The target is a phage integrase family protein from Clostridioides.

Target sequence: MRVEPIENKKDIEKLKRYFKNKGKIRDLTLITLGLNIGFRIEDILKLKVKDVYKKREINIKESKTGKRIRKPINDSLKEILDIYCKDKPTNEYLFKSQKGENEAISTTQAYRIIKKASKACRIKLNIGTHSMRKTHGLHIFKDKGIEVAQRALNHANQIDTLTYIGVVQKQADDAIMKLNL

Starting binder sequence: NEEQEEIERELRANERKMKALIKAILALIKKLENPKGLSKKQKRAIAKTIRKLLKMLDWAALKYMFVLDDR

Predicted structure:
Amino acid sequence: MRVEPIENKKDIEKLKRYFKNKGKIRDLTLITLGLNIGFRIEDILKLKVKDVYKKREINIKESKTGKRIRKPINDSLKEILDIYCKDKPTNEYLFKSQKGENEAISTTQAYRIIKKASKACRIKLNIGTHSMRKTHGLHIFKDKGIEVAQRALNHANQIDTLTYIGVVQKQADDAIMKLNL
Amino acid sequence: NEEQEEIERELRANERKMKALIKAILALIKKLENPKGLSKKQKRAIAKTIRKLLKMLDWAALKYMFVLDDR
């Protein structure tokens, strides 16, 4: 069964509070970045301190697609990055494992971190690492519509049907406005 | 593999749903563009139905994108 996005912003706040109350600043940074940037977990885990610290945007080549994507760092993400990255070596993995010299946490460990937090917060959704990306897309969709969400997920060249939806919506709007009811 | 076959089946099902919604919306738009014989109540009902179908279309499109992202 596929993991689900988090529509309810109160559940997002519960997750953030869970990590904050336990003093788990790395894990708080992971979920904050995942929700605000919306990269796939394999790309998130490849990030290094230098890729995000004191930057206005994050620019990567997606591992799965080979496509480039650029995402702005908003104020809420910048705030926690300034705290979390302070005094860290620039070539260190952003989400460094406690094991080894400089290794990122595994995708399995990231999944366990998020799953444990979801259960502790009693979130009744099937939550995993991909839920952060889906949540990012869902909230952009609700705020800006399907076309902006498509770009946020880097799908712009894949869907003729989605392009046609914009045309249909404009035709409907035009027809309704002419009714002057 | 089995998971990818399920993803492809879901993509096709969601695309059929979106196309069906688009067809229904266009038919209703055509009625509003040639409103001869339609009452004020009928025009209002058609407009309400179009808005409902557009909302369903938007959510179907989002579901399609999530399945595509999993491929």
């Amino acid at each position: 069964m596929r993991v689900e996005p988090i529509e309810n912003k109160k559940d997002i706040e519960k997750l953030k509070r869970y990590f904050k109350n336990k003093g788990k600043i790395r894990d708080l940074t992971l979920i904050t970045l995942g929700l605000n940037i919306g990269f796939r977990i394999e790309d998130i885990l490849k990030l290094k301190v230098k890729d995000v610290y004191k930057k206005r945007e994050i620019n990567i080549k997606e591992s799965k697609t080979g496509k480039r994507i650029r995402k702005p760092i908003n104020d809420s993400l910048k705030e926690i990055l300034d705290i979390y990255c302070k005094d860290k070596p620039t070539n260190e993995y952003l989400f460094k494992s406690q094991k080894g010299e400089n290794e990122a946490i595994s995708t399995t460990q990231a999944y366990r971190i998020i799953k444990k937090a979801s259960k502790a917060c009693r979130i009744k959704l099937n939550i995993g690492t991909h839920s952060m990306r889906k949540t990012h897309g869902l909230h952009i969709f609700k705020d800006k519509g399907i076309e902006v969400a498509q770009r946020a997920l880097n799908h712009a060249n894949q869907i003729d049907t989605l392009t046609y939806i914009g045309v249909v919506q404009k035709q409907a709007d035009d027809a309704i406005m002419k009714l002057n009811l | 593999n089995e998971e990818q076959e399920e993803i492809e089946r879901e993509l096709r099902a969601n695309e059929r749903k979106m196309k069906a919604l688009i067809k229904a919306i266009l038919a209703l738009i055509k009625k509003l563009e040639n409103p001869k014989g339609l009452s004020k109540k009928q025009k209002r009902a058609i407009a309400k139905t179009i808005r409902k179908l557009l909302k369903m279309l938007d959510w179907a499109a989002l579901k399609y994108m999530f399945v595509l992202d999993d491929r």

All structures and changes in binding described here are computed predictions, unconfirmed by measurement.

## Step 1: L62K/M65A

The binder's L62 rests against target L138 and F141, while its M65 lies among target I146, A149, Q150, L153 and L162. With L62K/M65A in place, predicted binding is weaker than for the starting design, which remains the current lead.

K62 keeps the same neighbours, but A65 only grazes the target. A charge beside nonpolar residues and the loss of a large hydrophobic side chain are both plausible costs, which this pair cannot separate.

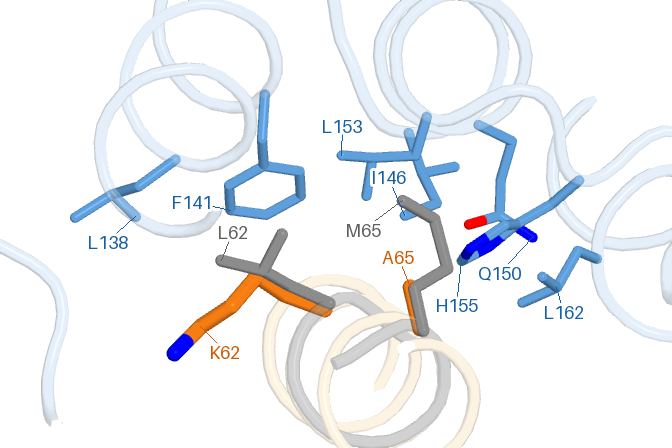
L62K/M65A near target L138, F141, I146 and L153, with old side chains in gray, new ones in orange and target residues in blue. The close-ups each come from a single predicted structure, whose polar contacts are dashed; the description keeps to bonds found in a majority of the models.

## Step 2: D58S

The binder's D58, on helix 2, lies against target F141. Its mutation to serine is predicted to be probably indistinguishable from the current lead, and is not kept.

S58 still meets F141 and hydrogen bonds to target Q169, suggesting that a small polar group serves as well as a negative charge.

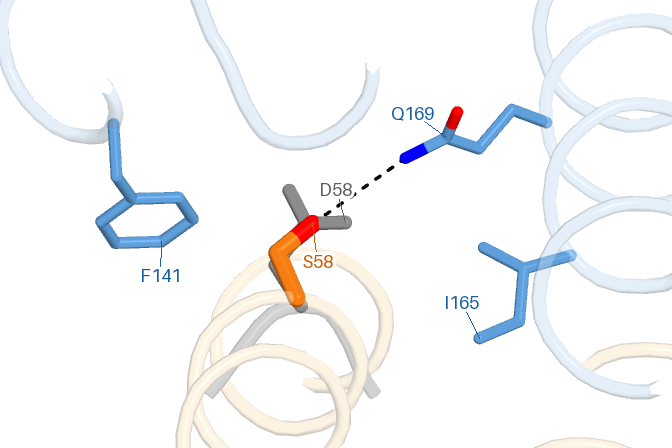
D58S with target F141, I165 and Q169.

## Step 3: L54Q

One turn earlier, the binder's L54 leans on target Q169. With L54Q in place, the modelled binder appears to outbind the current lead, and takes its place.

Q54 hydrogen bonds to target Q169, including its backbone, and to D173, while touching A172. Binder R51 also gains a salt bridge to D173. The likely advantage is that glutamine's amide can donate and accept hydrogen bonds, satisfying polar groups that leucine can only cover.

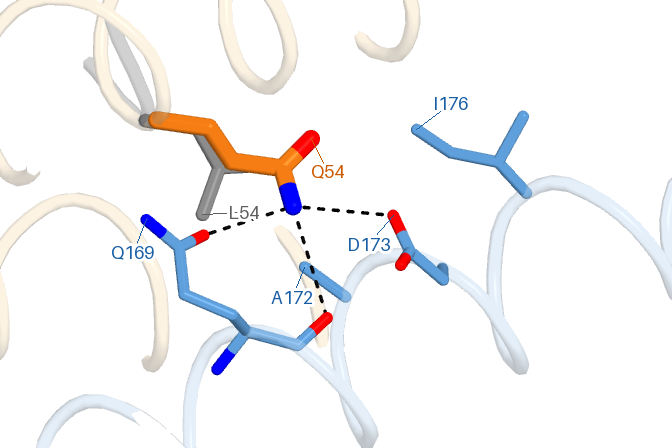
L54Q with target Q169, A172, D173 and I176.

## Step 4: E5R/M56Q

Neither E5 on binder helix 1 nor M56 on helix 2 makes lasting contact with the target. With E5R/M56Q in place, computed binding is about the same as for the current lead, which stays.

The new side chains also make no stable contact, which probably explains why even a charge reversal is tolerated.

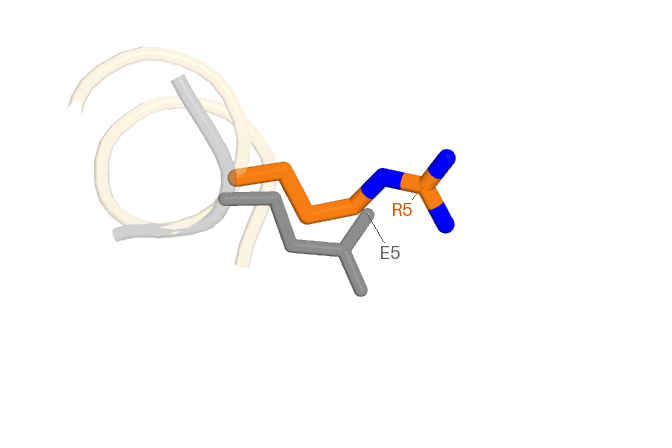
E5R, with no target residue near enough to be drawn.

## Step 5: I22F/K40I

The binder's I22 sits against target Y164 and V168, and its K40 against target L181. The prediction for I22F/K40I is probably looser binding than the current lead, so the pair is dropped.

F22 additionally reaches target T161 and I165, while I40 hardly meets L181, and binder M18, A47 and M65 lose contacts. The larger ring may disturb the seating of the helices, although either mutation could be responsible.

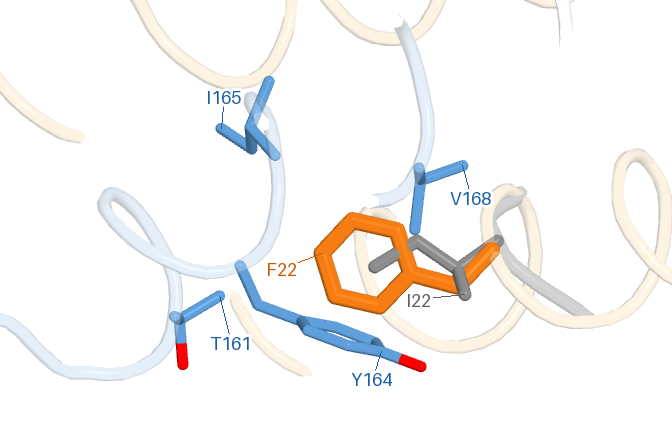
I22F with target T161, Y164, I165 and V168.

## Step 6: L32I

Near the end of helix 1, the binder's L32 touches target L179. With L32I in place, the binder appears in the prediction to match the current lead, which is unchanged.

I32 meets both A175 and L179 of the target, and binder K43 settles against L179. This nonpolar patch seems to accept either isomer, and the added contacts bring no evident gain.

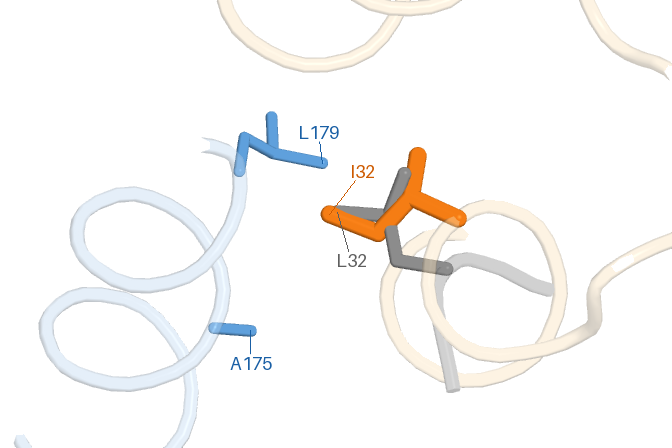
L32I with target A175 and L179.

## Step 7: M18W/D70E

The binder's M18 lies on target T161 and I165, and its D70 forms salt bridges with target R2 and K134. With M18W/D70E in place, predicted binding is far weaker than for the current lead, and both mutations are discarded.

W18 retains I165 but loses T161, while E70 preserves the salt bridges. These modest changes do not explain so large a loss, and neither mutation can be singled out.

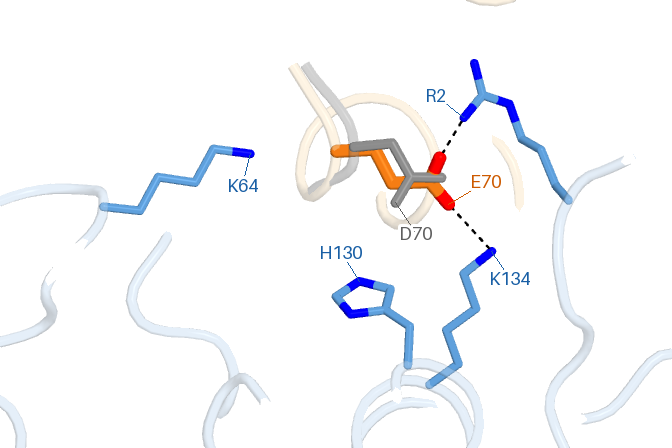
D70E with target R2, K64, H130 and K134.

## Step 8: K43Y

Early in helix 2, the binder's K43 only brushes target L179 and L181. K43Y is flagged by the computation as probably looser than the current lead, and is set aside.

Y43 rests on L179, but binder R44 loses its contact with L181. The ring may gain its own foothold at a neighbour's expense.

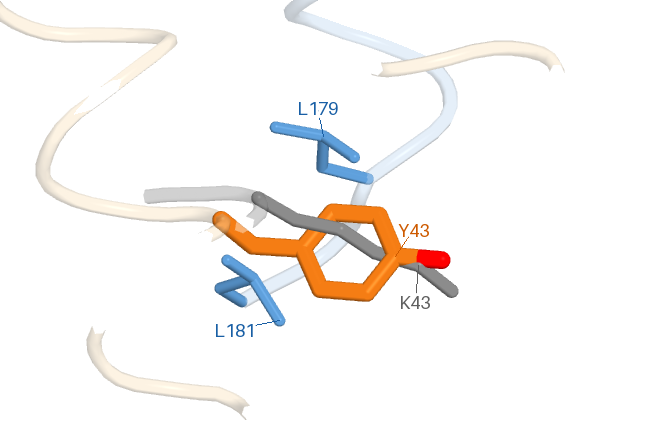
K43Y with target L179 and L181.

## Step 9: I29Y

The binder's I29 nestles against target Q171, A172 and A175. With I29Y in place, the modelled binder appears to underperform the current lead, so isoleucine stays.

The binder shifts on the target. Y29 now meets target K170, and binder M18 and I22 lose partners as helix 1 moves toward target T163 and V167. The surface formed by the target's alanines probably leaves too little room for tyrosine.

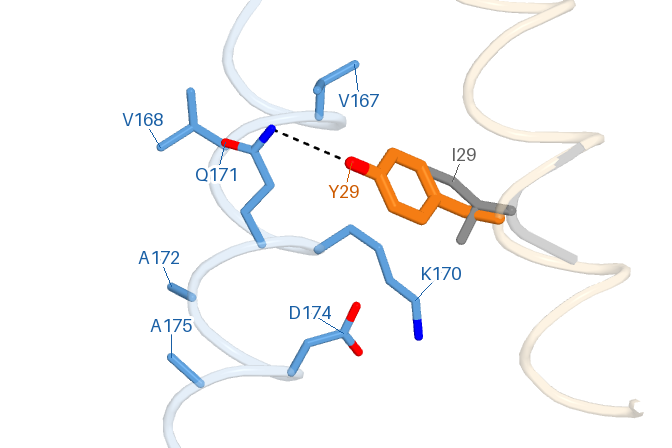
I29Y with target K170, Q171, A172 and A175.

## Step 10: I29Q/Q54S

The binder's I29 covers target Q171, A172 and A175, while its Q54 hydrogen bonds to target Q169 and D173. With I29Q/Q54S in place, computed binding is far weaker than for the current lead, and the pair is rejected.

Q29 trades its packing for a hydrogen bond to the backbone of target V168, and S54 has no lasting partner. Giving up a hydrophobic contact and a polar anchor together probably accounts for the large drop, though their shares are unknown.

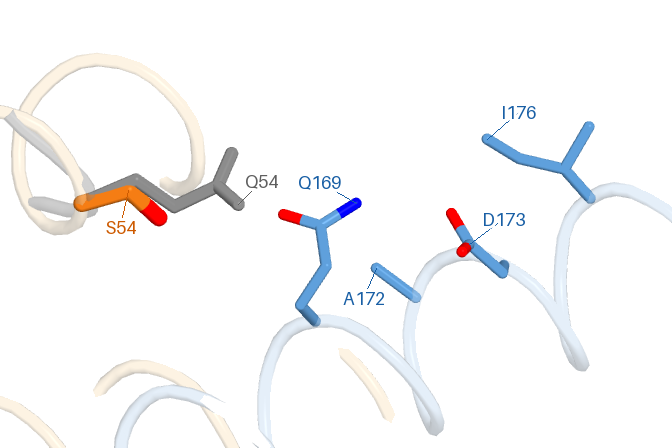
Q54S with target Q169, A172, D173 and I176.

## Step 11: L32I/M65L

The binder's L32 touches target L179, and its M65 lies among target I146, Q150, L153, H155 and L162. The prediction for L32I/M65L is probably tighter binding than the current lead, and both mutations are carried forward alongside L54Q.

I32 adds target A175, and L65 fits against target A149, Q150, L153 and H155. Nearby, binder D69 gains hydrogen bonds with target R40 and H130. Because L32I alone is neutral in step 6, the gain points to M65L, alone or in concert with I32. The shorter, less flexible leucine may help seat the end of helix 2.

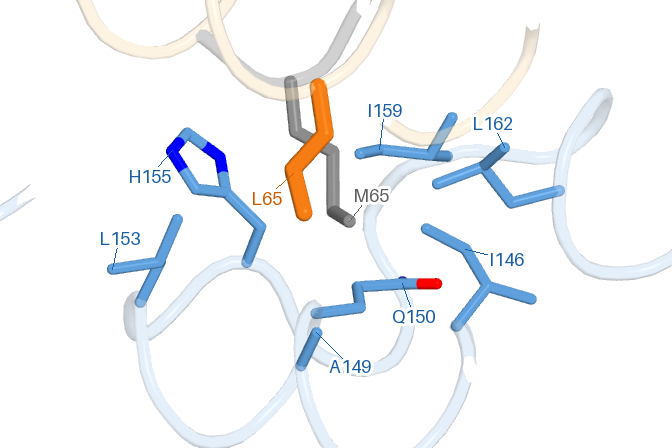
M65L with target A149, Q150, L153 and H155.

## Step 12: K43R/L62F

The binder's K43 now rests on target L179, and its L62 on target L138, F141 and I146. With K43R/L62F in place, the binder is expected to underperform the current lead, and neither mutation is kept.

R43 only skims L179 and L181, while F62 keeps leucine's partners and adds target G137. The cost could come from crowding at position 62, poorer packing at 43, or both.

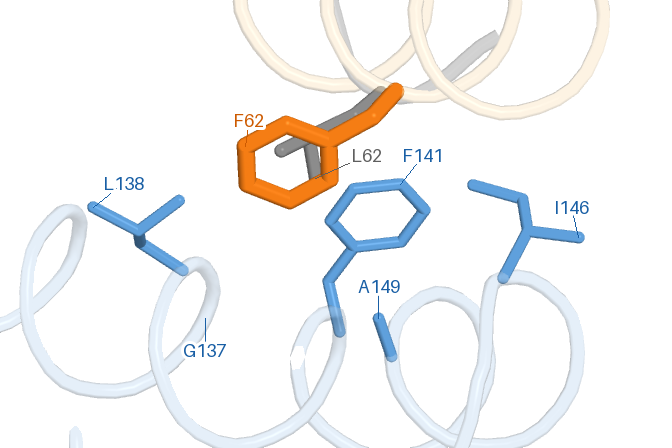
L62F with target G137, L138, F141 and I146.

## Step 13: I46V/A47V

The binder's I46 has no regular partner on the target, whereas its A47 touches target I176. With I46V/A47V in place, predicted binding is about the same as for the current lead, which is retained.

V47 still meets I176 and V46 remains unengaged, so there seems to be room at position 47 for a slightly larger side chain, without benefit.

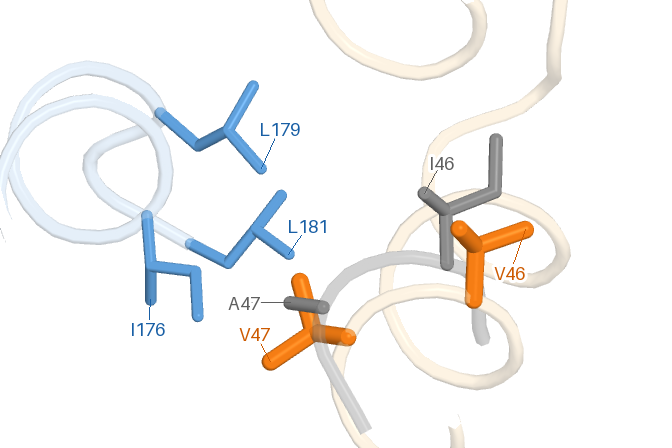
I46V/A47V with target I176, L179 and L181.

## Step 14: Q54Y

The binder's Q54 hydrogen bonds to target Q169 and D173 and lies against A172. Q54Y is computed to be probably looser than the current lead, and is dropped.

Y54 makes only glancing contact with Q169. Although tyrosine has a hydroxyl, its rigid ring probably cannot place that group where the amide sits.

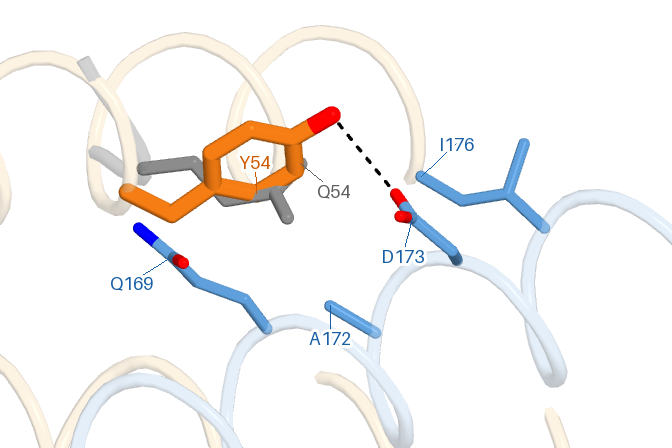
Q54Y with target Q169, A172, D173 and I176.

## Step 15: D69A

Near the binder's C-terminus, D69 forms salt bridges with target R40 and R133, hydrogen bonds with H130 and H155, and backbone hydrogen bonds with R40 and K64. With D69A in place, the modelled binder appears to fall short of the current lead, so aspartate stays.

A69 loses this network and scarcely reaches target H130, R133 and K134. The likely reason is that a methyl group offers this basic patch neither a countercharge nor a hydrogen bond acceptor.

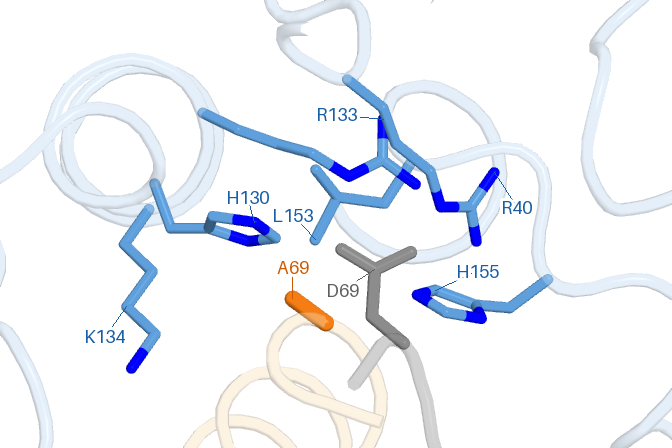
D69A with target R40, H130, R133 and H155.

## Step 16: D58S/V67A

In the current lead, D58 touches target F141 and hydrogen bonds to target Q169, while binder V67 has no persistent contact. With D58S/V67A in place, computed binding is about the same, and the lead stands.

S58 reproduces the aspartate's interactions, and A67 lightly brushes target R2. Small gains and losses elsewhere may offset one another.

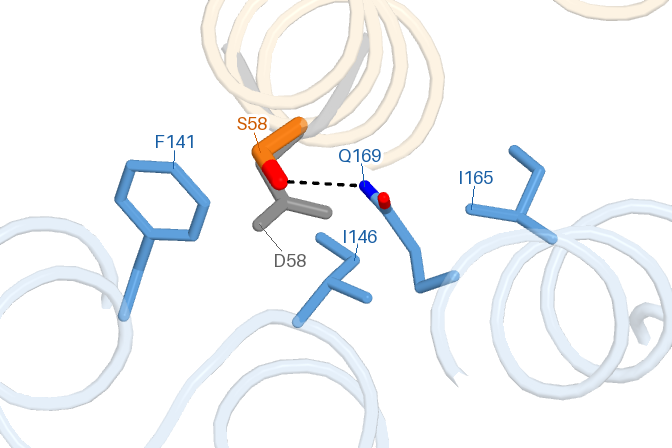
D58S with target F141, I146, I165 and Q169.

## Step 17: Q54N

This mutation shortens by one methylene the binder side chain that links target Q169 and D173. The prediction marks Q54N as probably looser than the current lead, so glutamine is retained.

N54 makes only faint contact with target Q169, A172 and D173, and the hydrogen bonds disappear. Since the amide is unchanged, the position seems to demand reach as well as polarity, which also fits the leucine, serine and tyrosine variants.

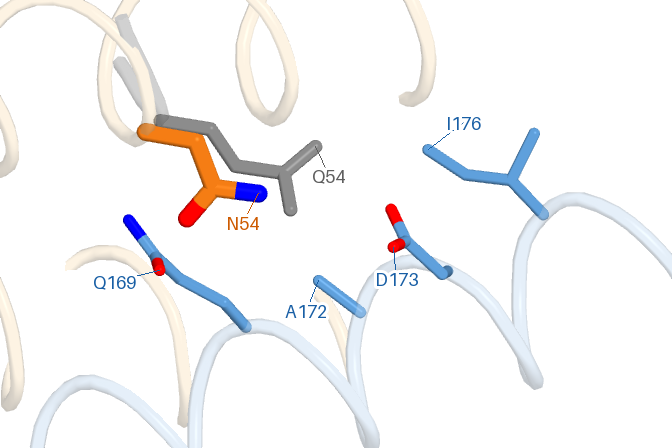
Q54N with target Q169, A172, D173 and I176.

## Step 18: D58S

The binder's D58, in contact with target F141 and Q169, now changes without V67A. With D58S in place, the modelled binder appears to match the current lead, and the mutation is not adopted.

S58 again touches F141 and hydrogen bonds to Q169. Together with steps 2 and 16, this suggests that the charge here is dispensable.

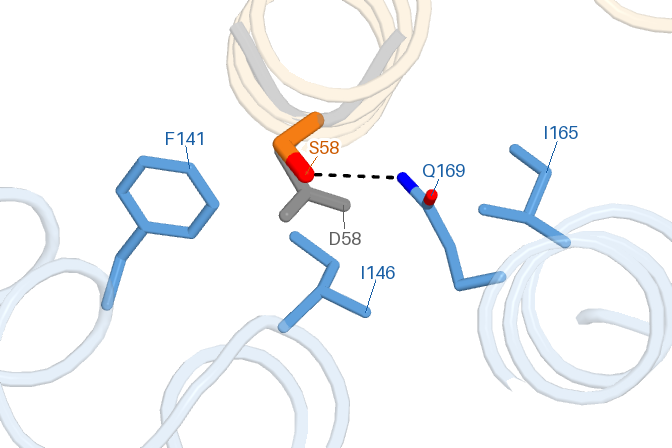
D58S beside target F141, I146, I165 and Q169.

## The final design and what the target wants

The best design carries L32I/L54Q/M65L and is predicted to bind far better than the starting design, with a confidently modelled interface.

Final binder sequence: NEEQEEIERELRANERKMKALIKAILALIKKIENPKGLSKKQKRAIAKTIRKLQKMLDWAALKYLFVLDDR

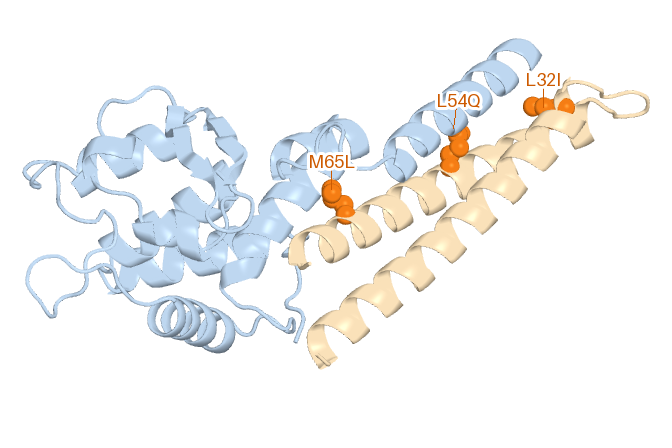
The final complex, with the target in pale blue, the binder in pale orange and the side chains that differ from the start as orange spheres.

The predictions favor a hydrophobic face secured by well-placed polar anchors. Binder position 54 does best with glutamine, whose amide reaches target Q169 and D173, and position 69 with aspartate, facing target R40, H130, R133 and H155. Binder D70 adds salt bridges to target R2 and K134, although its contribution is never isolated.

Along the nonpolar face, the predictions favor medium-sized aliphatic side chains: binder I29 against target A172 and A175, and binder L65 against target A149 and L153. Keeping binder M18, I22 and L62 also looks prudent, on the evidence of paired mutations only. There is more freedom at binder positions 32, 47 and 58, and at 5, 46, 56 and 67, which lie largely outside the interface.

The predictions argue against shortening the polar anchors and against adding aromatic bulk to the interface. Every variant that introduces a ring is predicted to bind more weakly, with the clearest evidence from the single mutations at binder positions 29, 43 and 54. Matching the length and shape of a side chain to its site appears to matter more than touching more of the target.